Client: How does a binder grip a surface where greasy side chains lie among acids and bases? It has to cover the first without stranding the others away from water. My target is a GntR family transcriptional regulator from Bacillota, and my binder is a nanobody.

Target: MQFDSSIPIYLQVSEAIKQDIVAGRRLSGDKLPSGRELALLYRINPNTAARVYQVLESEGVCISRRGLGTFVREDGDLAERIRREMAEENIDRFVSSMREMGFGKEEILVMVQEAL

Starting nanobody: QVQLVESGGGLVQAGGSLRLSCAASGFTFSRPVMAWFRRAPGKEREFVAAISRNGDIPFYTDSVKGRFTISRDHAKNTVSLQMNSLRPEDTAVYYCAAARGSSLYPKILAYWGQGTRVTVSA

The two are predicted to dock like this:
Amino acid sequence: MQFDSSIPIYLQVSEAIKQDIVAGRRLSGDKLPSGRELALLYRINPNTAARVYQVLESEGVCISRRGLGTFVREDGDLAERIRREMAEENIDRFVSSMREMGFGKEEILVMVQEAL
Amino acid sequence: QVQLVESGGGLVQAGGSLRLSCAASGFTFSRPVMAWFRRAPGKEREFVAAISRNGDIPFYTDSVKGRFTISRDHAKNTVSLQMNSLRPEDTAVYYCAAARGSSLYPKILAYWGQGTRVTVSA
Repeated sequence: MQFDSSIPIYLQVSEAIKQDIVAGRRLSGDKLPSGRELALLYRINPNTAARVYQVLESEGVCISRRGLGTFVREDGDLAERIRREMAEENIDRFVSSMREMGFGKEEILVMVQEAL
Repeated sequence: QVQLVESGGGLVQAGGSLRLSCAASGFTFSRPVMAWFRRAPGKEREFVAAISRNGDIPFYTDSVKGRFTISRDHAKNTVSLQMNSLRPEDTAVYYCAAARGSSLYPKILAYWGQGTRVTVSA
């Protein structure tokens, strides 16, 4: 995985794990790699790997169980919720960018309709 | 319309302190993820700090850890950055940013303020 130097590595790895969940490569309730295993998988140091799980836990994606490890949150709607949030974030960025270029609501709607 | 308005920038001597504030309005959703970025002259905008929407968990870039503190007032819908032990290399325009979802990933941040200038003299 190539990293953008302007963004903390642990935020980039956290996003990659969420993409795995949306794609179905990681499922609700799955045990996630240990901090050491995560560090090897992404070729990052162990302190960075620990921060990845802190981020994911703060986002409601995973839960740490003392003595058992870190797990994808047991929530049947998790993948759909993440997917919906990602879509909404993309739409927000798109609309914000278009407005910054001076396009109004009507223009944006027509352009999107033509692109579909 | 979503608006983010930064304040609190200025000129300060090295070793000094400043507190930045960002007032957020116009959101149709509650409790955005909030973050601070900075752009030094001639450089790309870089991540400084973020605060999660759940639990107000702070995250910092390594160069400011221990010196800067991000906090949020949910009632006023504001986020603050307390900057202590300032150094000349902290000189930059500081931007507030926000996103609707839970993600702290900077490339998802859709809403940006216009920035507040911080100058740290030697």

Consultant: Every structure and binding effect here is computed, and none is measured. Numbering runs sequentially along each chain, not by an antibody scheme. Each mutant is built on and compared with the best design so far, the incumbent.

Client: The binder's I108, in CDR3, rests against the target's E89. If we make I108S, do we lose affinity?

Consultant: No, we gain a great deal in the prediction, and this mutant becomes the incumbent. Serine keeps the contact and adds a hydrogen bond to E89. A small polar group probably suits that acid better than a hydrocarbon does.

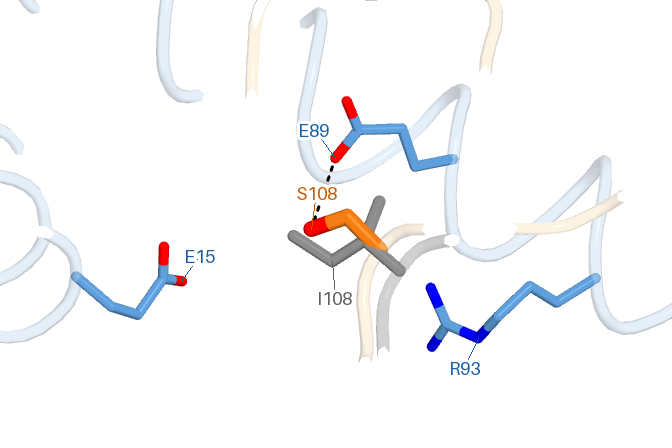
I108S is shown with the old side chain gray, the new one orange, and target E15, E89 and R93 blue. Here and below, any dashes link polar atoms that lie close in one sampled model; the text counts only contacts that most of the models share.

Client: Binder S102 touches target E59 and hydrogen-bonds to E85. Does S102P reduce affinity?

Consultant: Yes, predicted affinity drops sharply, and no reliable binding arrangement emerges. Proline removes the hydroxyl and backbone NH and restricts the loop, any of which could matter.

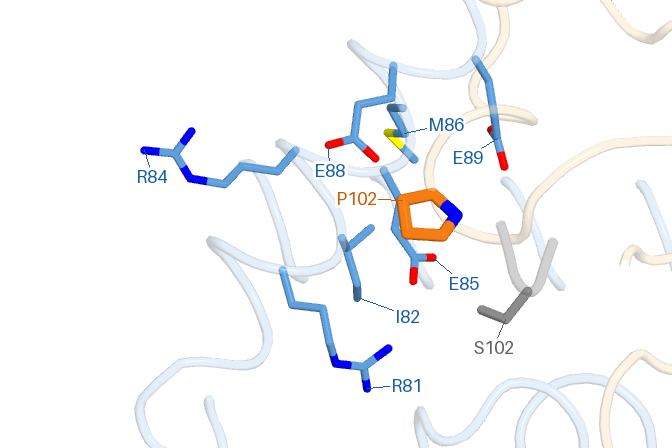
S102P is overlaid on the earlier pose near target E85, E88 and E89.

Client: Next door, S103 hydrogen-bonds to target K18. Would S103L hurt how this binder sticks?

Consultant: Yes, it's predicted to hurt badly. Leucine meets target L11 instead, and the binder shifts, gaining CDR2 contacts while its framework F47 loses target S6 and L11. A greasy contact seems a poor substitute for the polar one.

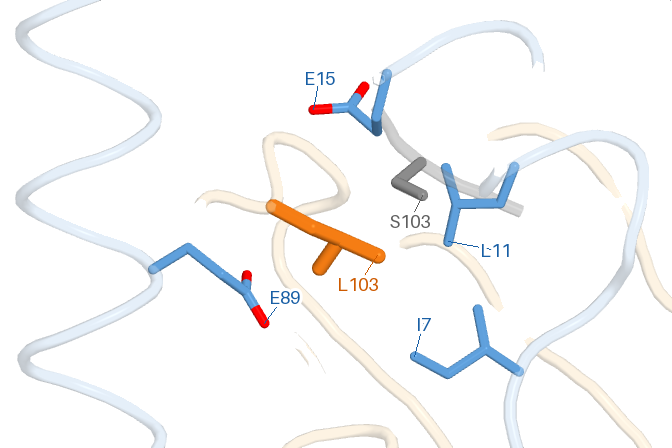
S103L is shown near target I7, L11, E15 and E89, with the old binder overlaid on the new pose.

Client: Binder A110 nestles against target D92 and R93, with a backbone hydrogen bond to S96. If we make A110Y, do we lose affinity?

Consultant: Yes, computed affinity falls. Tyrosine finds no lasting partner, and binder S102 and L104 lose their packing against target E59 and V55. The ring is probably too large for this spot.

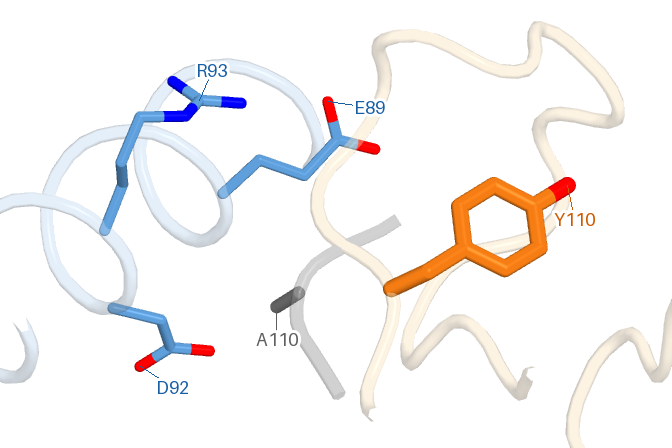
A110Y is shown with target E89, D92 and R93.

Client: Does A110K, at that same spot beside target D92, reduce affinity?

Consultant: Yes, modelled affinity decreases steeply, and the binder cannot be placed with confidence. Despite the nearby acid, the position seems to need smallness more than charge.

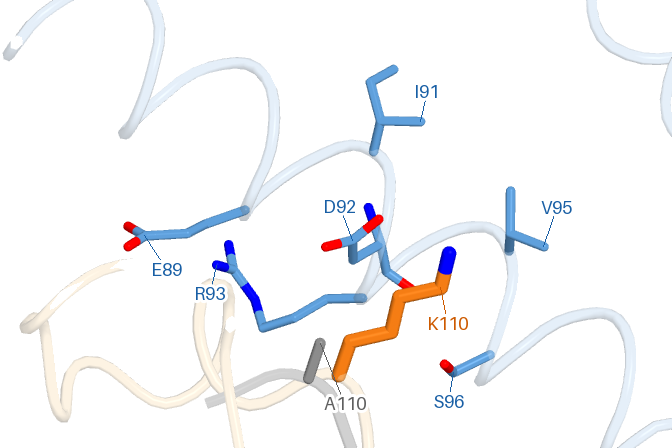
A110K is overlaid on the earlier pose near target D92, R93 and S96.

Client: Binder S108 hydrogen-bonds to target E89, while L109 only grazes target R93. Would S108T with L109F hurt binding?

Consultant: No, it's predicted to help, actually, and both swaps join the incumbent. Threonine touches E89 without the hydrogen bond, and phenylalanine still only grazes R93. These contacts don't explain the gain, and neither swap can take sole credit.

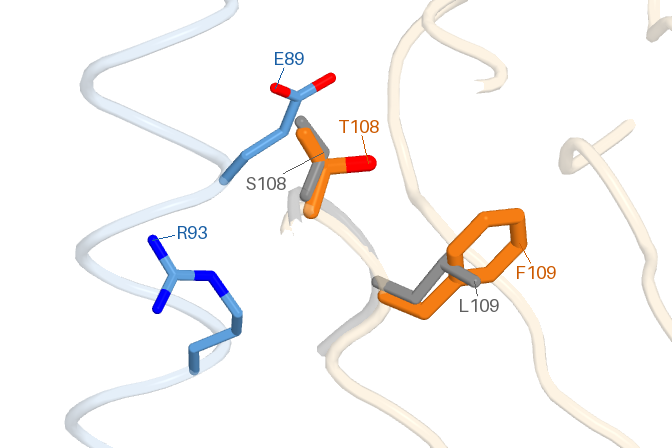
S108T and L109F are shown with target E89 and R93.

Client: In CDR2, F59 lies against target Y10, Q54, V55 and S58. Binder R100 touches target E88 and forms a salt bridge with D92. If we make F59M and R100Y, do we lose affinity?

Consultant: Yes, predicted affinity falls a long way, leaving no trustworthy pose. Losing either the aromatic packing or the charge pair could be responsible.

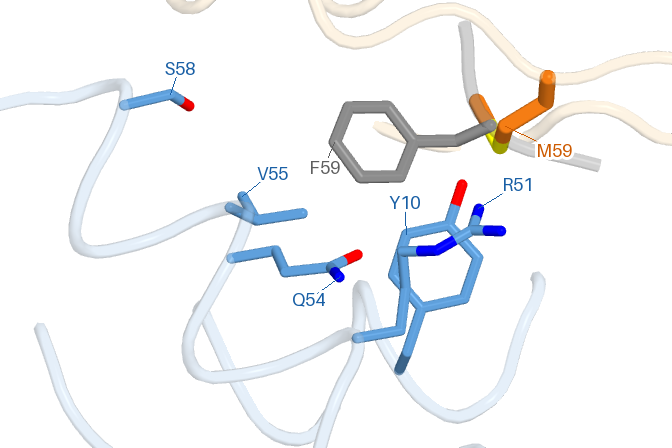
F59M is shown with target Y10, R51, Q54, V55 and S58.

Client: Binder L104 contacts target V55 and has a backbone hydrogen bond to E59. Does L104N reduce affinity?

Consultant: Yes, a large decrease is expected, with no dependable placement. Asparagine is near leucine's size but polar, so it probably makes a poor neighbour for valine.

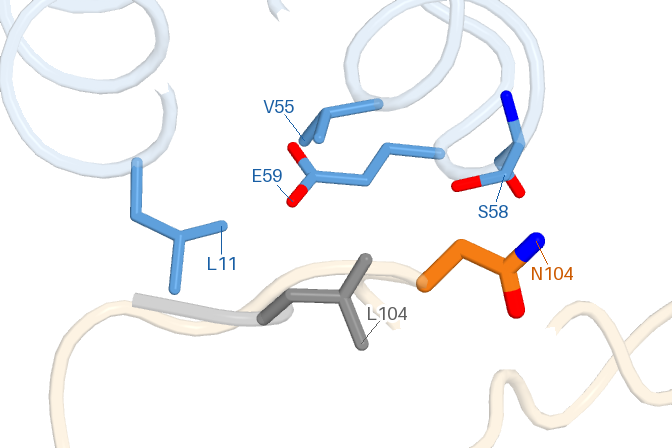
L104N is overlaid on the earlier pose near target L11, V55, S58 and E59.

Client: Binder Y105 covers target I7, L11, Q12 and E15. Would Y105W hurt binding?

Consultant: No, the prediction shows no real effect, so the incumbent keeps tyrosine. Tryptophan covers the same residues, suggesting that a broad aromatic face matters more than tyrosine's hydroxyl.

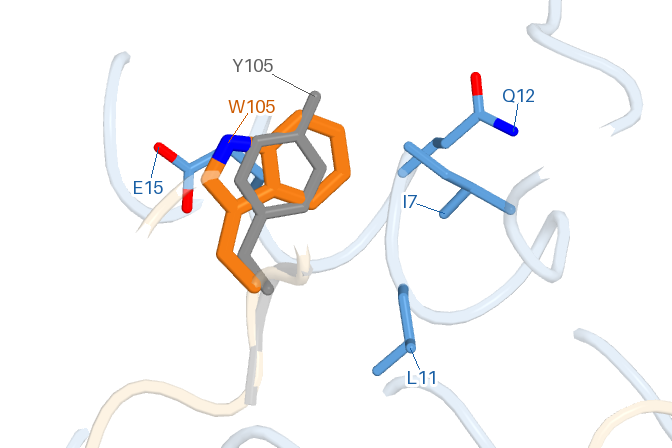
Y105W is shown with target I7, L11, Q12 and E15.

Client: Besides Y105 on that patch, the binder has Y111, which touches and hydrogen-bonds to target D92. If we make Y105R and Y111K, do we lose affinity?

Consultant: Yes, computed affinity falls heavily, and the pose becomes uncertain. Both positions have acids nearby, but flexible cations may not replace the packing of flat rings. The two effects can't be separated here.

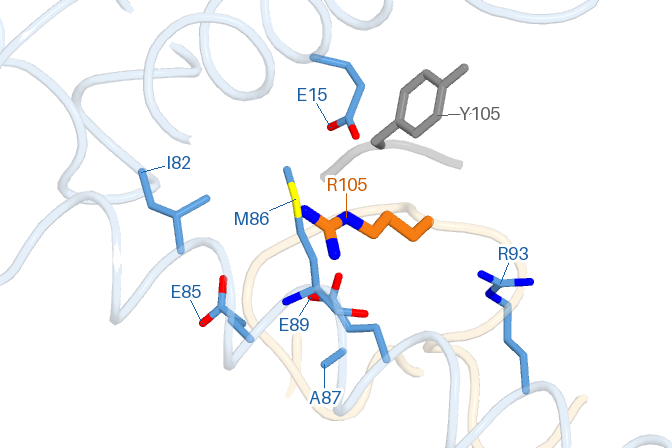
Y105R is overlaid on the earlier pose near target E15, E85, M86 and E89.

Client: Binder K107 leans on target I7 and has a backbone hydrogen bond to R93. Does K107N, together with Y111V at the D92 contact, reduce affinity?

Consultant: Yes, modelled affinity decreases greatly. Asparagine keeps the backbone bond but loses I7, and valine makes no consistent contact. Farther off, the salt bridge from binder D62 to target R51 is among the losses, though binder F59 now touches R51. The shorter side chains probably cannot reach the old partners.

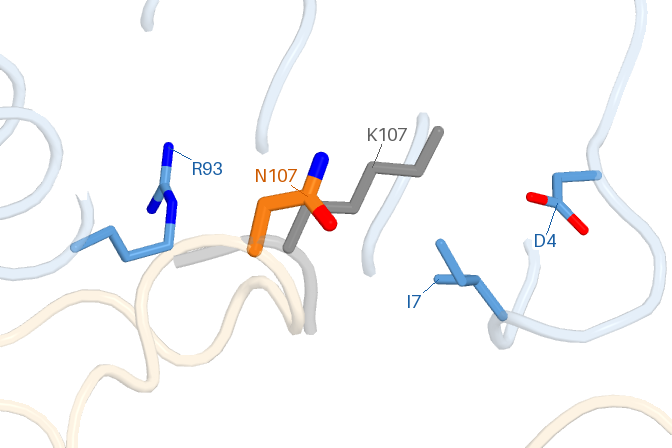
K107N is shown with target D4, I7 and R93.

Client: Binder F59 and L104 both touch target V55. Would F59I with L104F hurt how the binder sticks?

Consultant: Yes, it's predicted to hurt severely, with no convincing docked arrangement. Both positions stay hydrophobic, so shape probably matters at one or both.

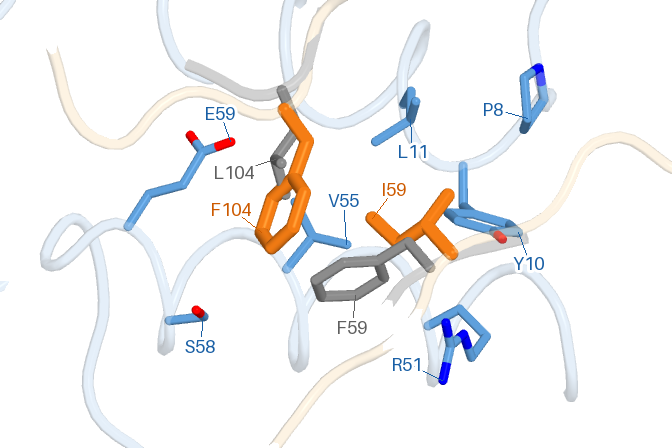
F59I and L104F are shown with target Y10, L11, V55 and S58.

Client: Binder R100 pairs with target D92, and K107 lies along target I7. If we make R100S and K107L, do we lose affinity?

Consultant: Yes, predicted affinity falls steeply. The binder sits differently, with serine just brushing target E89 and R93 and leucine against L11 and Q12. Removing positive charges beside an acid-rich surface may contribute.

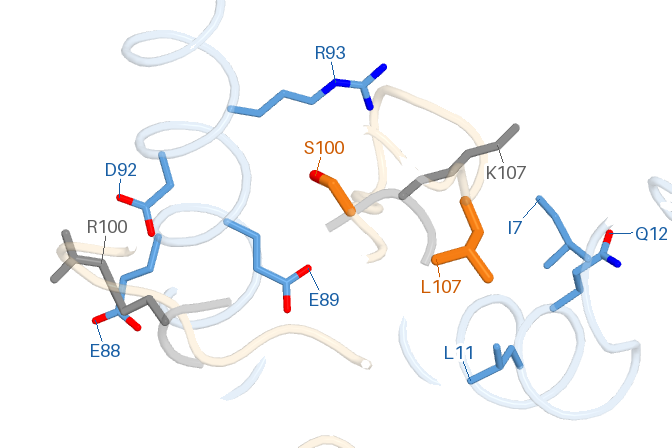
K107L and R100S are shown with target I7, L11, Q12, E89, D92 and R93.

Client: Return to the binder's tyrosines, Y105 over target I7 and L11 and Y111 beside target D92. Does Y105K with Y111W reduce affinity?

Consultant: Yes, a large decrease is predicted, and the binding mode is unresolved. Both mutants that put a cation at 105 fare badly, which fits a need for a ring there, but each also alters 111.

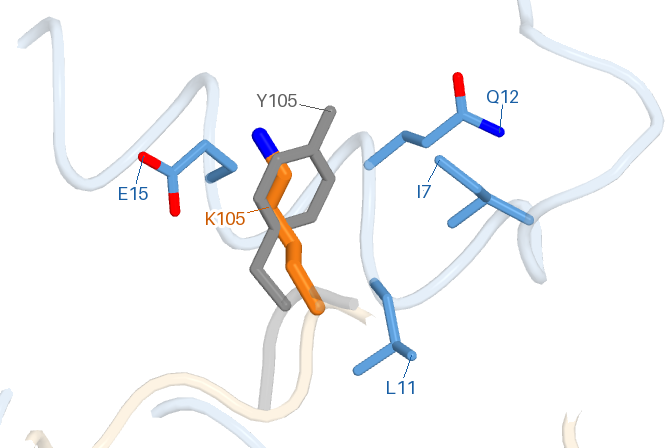
Y105K is shown with target I7, L11, Q12 and E15.

Client: Would S103T, at the binder serine that hydrogen-bonds to target K18, hurt binding?

Consultant: Yes, it's predicted to hurt a lot, and no credible pose results. Threonine retains a hydroxyl, so its extra methyl may crowd the site or distort the loop.

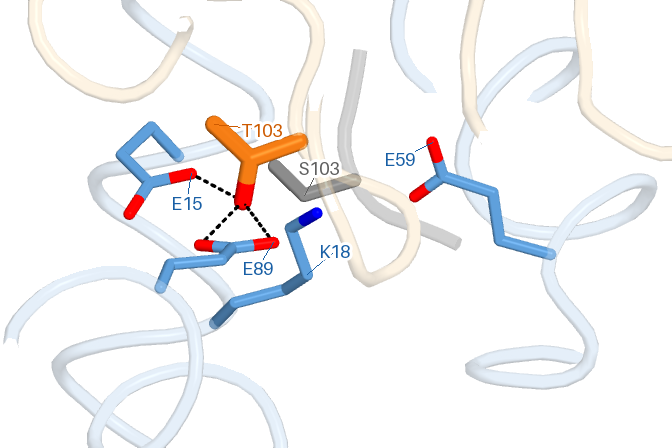
S103T is shown with target E15, K18, E59 and E89.

Client: If we make S103A at that same K18 contact, do we lose affinity?

Consultant: Yes, computed affinity again falls sharply, without a settled pose. Alanine adds no bulk but lacks the hydroxyl. Taken with leucine and threonine, this suggests the position needs both small size and hydrogen bonding.

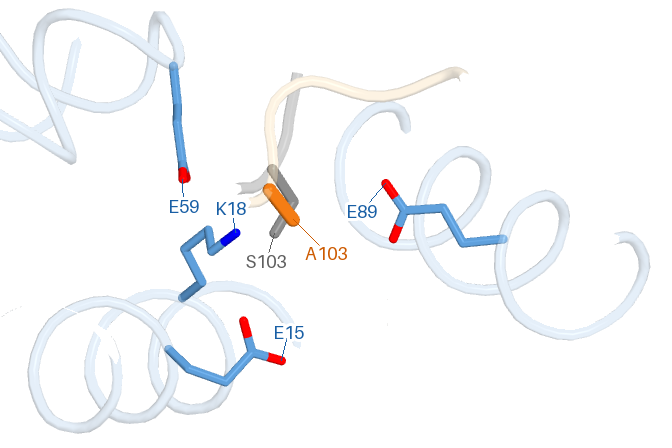
S103A is overlaid on the earlier pose near target E15, K18, E59 and E89.

Client: Binder A99, early in CDR3, has no persistent contact with the target. Does A99K reduce affinity?

Consultant: No, predicted affinity increases, and this mutant becomes the incumbent. Lysine reaches target E89 and forms a salt bridge. Binder R100 also gains packing against target D92, and S103 a backbone hydrogen bond to target E85. The likely benefit is a new charge pair from a previously idle position.

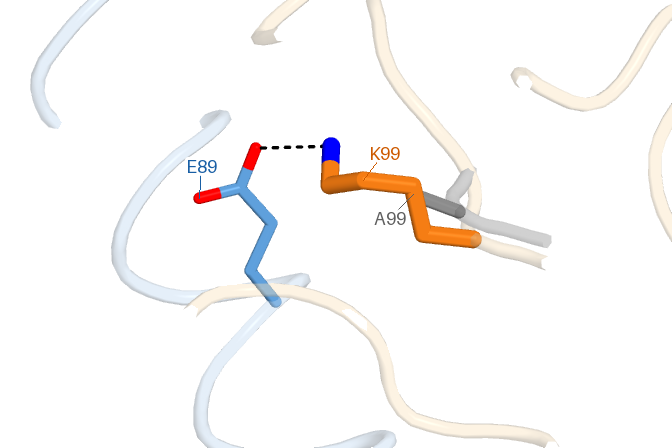
A99K is shown with target E89.

Client: Which design is best overall?

Consultant: The one carrying A99K, I108T and L109F, which is predicted to bind far better than the start.

Its sequence: QVQLVESGGGLVQAGGSLRLSCAASGFTFSRPVMAWFRRAPGKEREFVAAISRNGDIPFYTDSVKGRFTISRDHAKNTVSLQMNSLRPEDTAVYYCAAKRGSSLYPKTFAYWGQGTRVTVSA

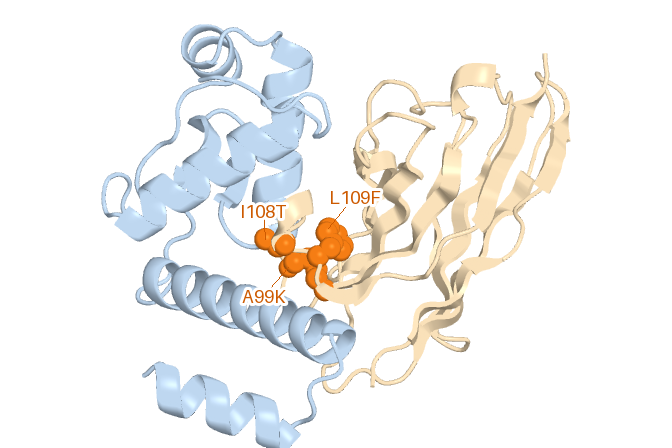
The final complex is shown with the target pale blue, the binder pale orange, and the side chains changed by A99K, I108T and L109F as orange spheres.

Client: So what does this target want from a binder?

Consultant: The predictions favor well-shaped nonpolar groups over its greasy patches: binder F59 against target Y10 and V55, leucine at 104, and tyrosine or tryptophan at 105 over target I7 and L11. Binder F47 and P106 also cover L11, though no swap tests them.

Along the charged stretch, they favor serine at binder 102 and 103, alanine at 110, and a small hydroxyl-bearing residue at 108, best as threonine alongside F109. They also favor long cations that reach the target's acids, K99 to E89, R100 to D92 and K107 to D4, with Y111 beside D92. The support for keeping binder 59, 100, 107 and 111 comes only from paired swaps.

They disfavor bulk at 110, proline at 102, asparagine at 104, even modest changes at 103, and trading the contacting rings for charges. Positive charge is favored where it reaches an acid without displacing an existing contact.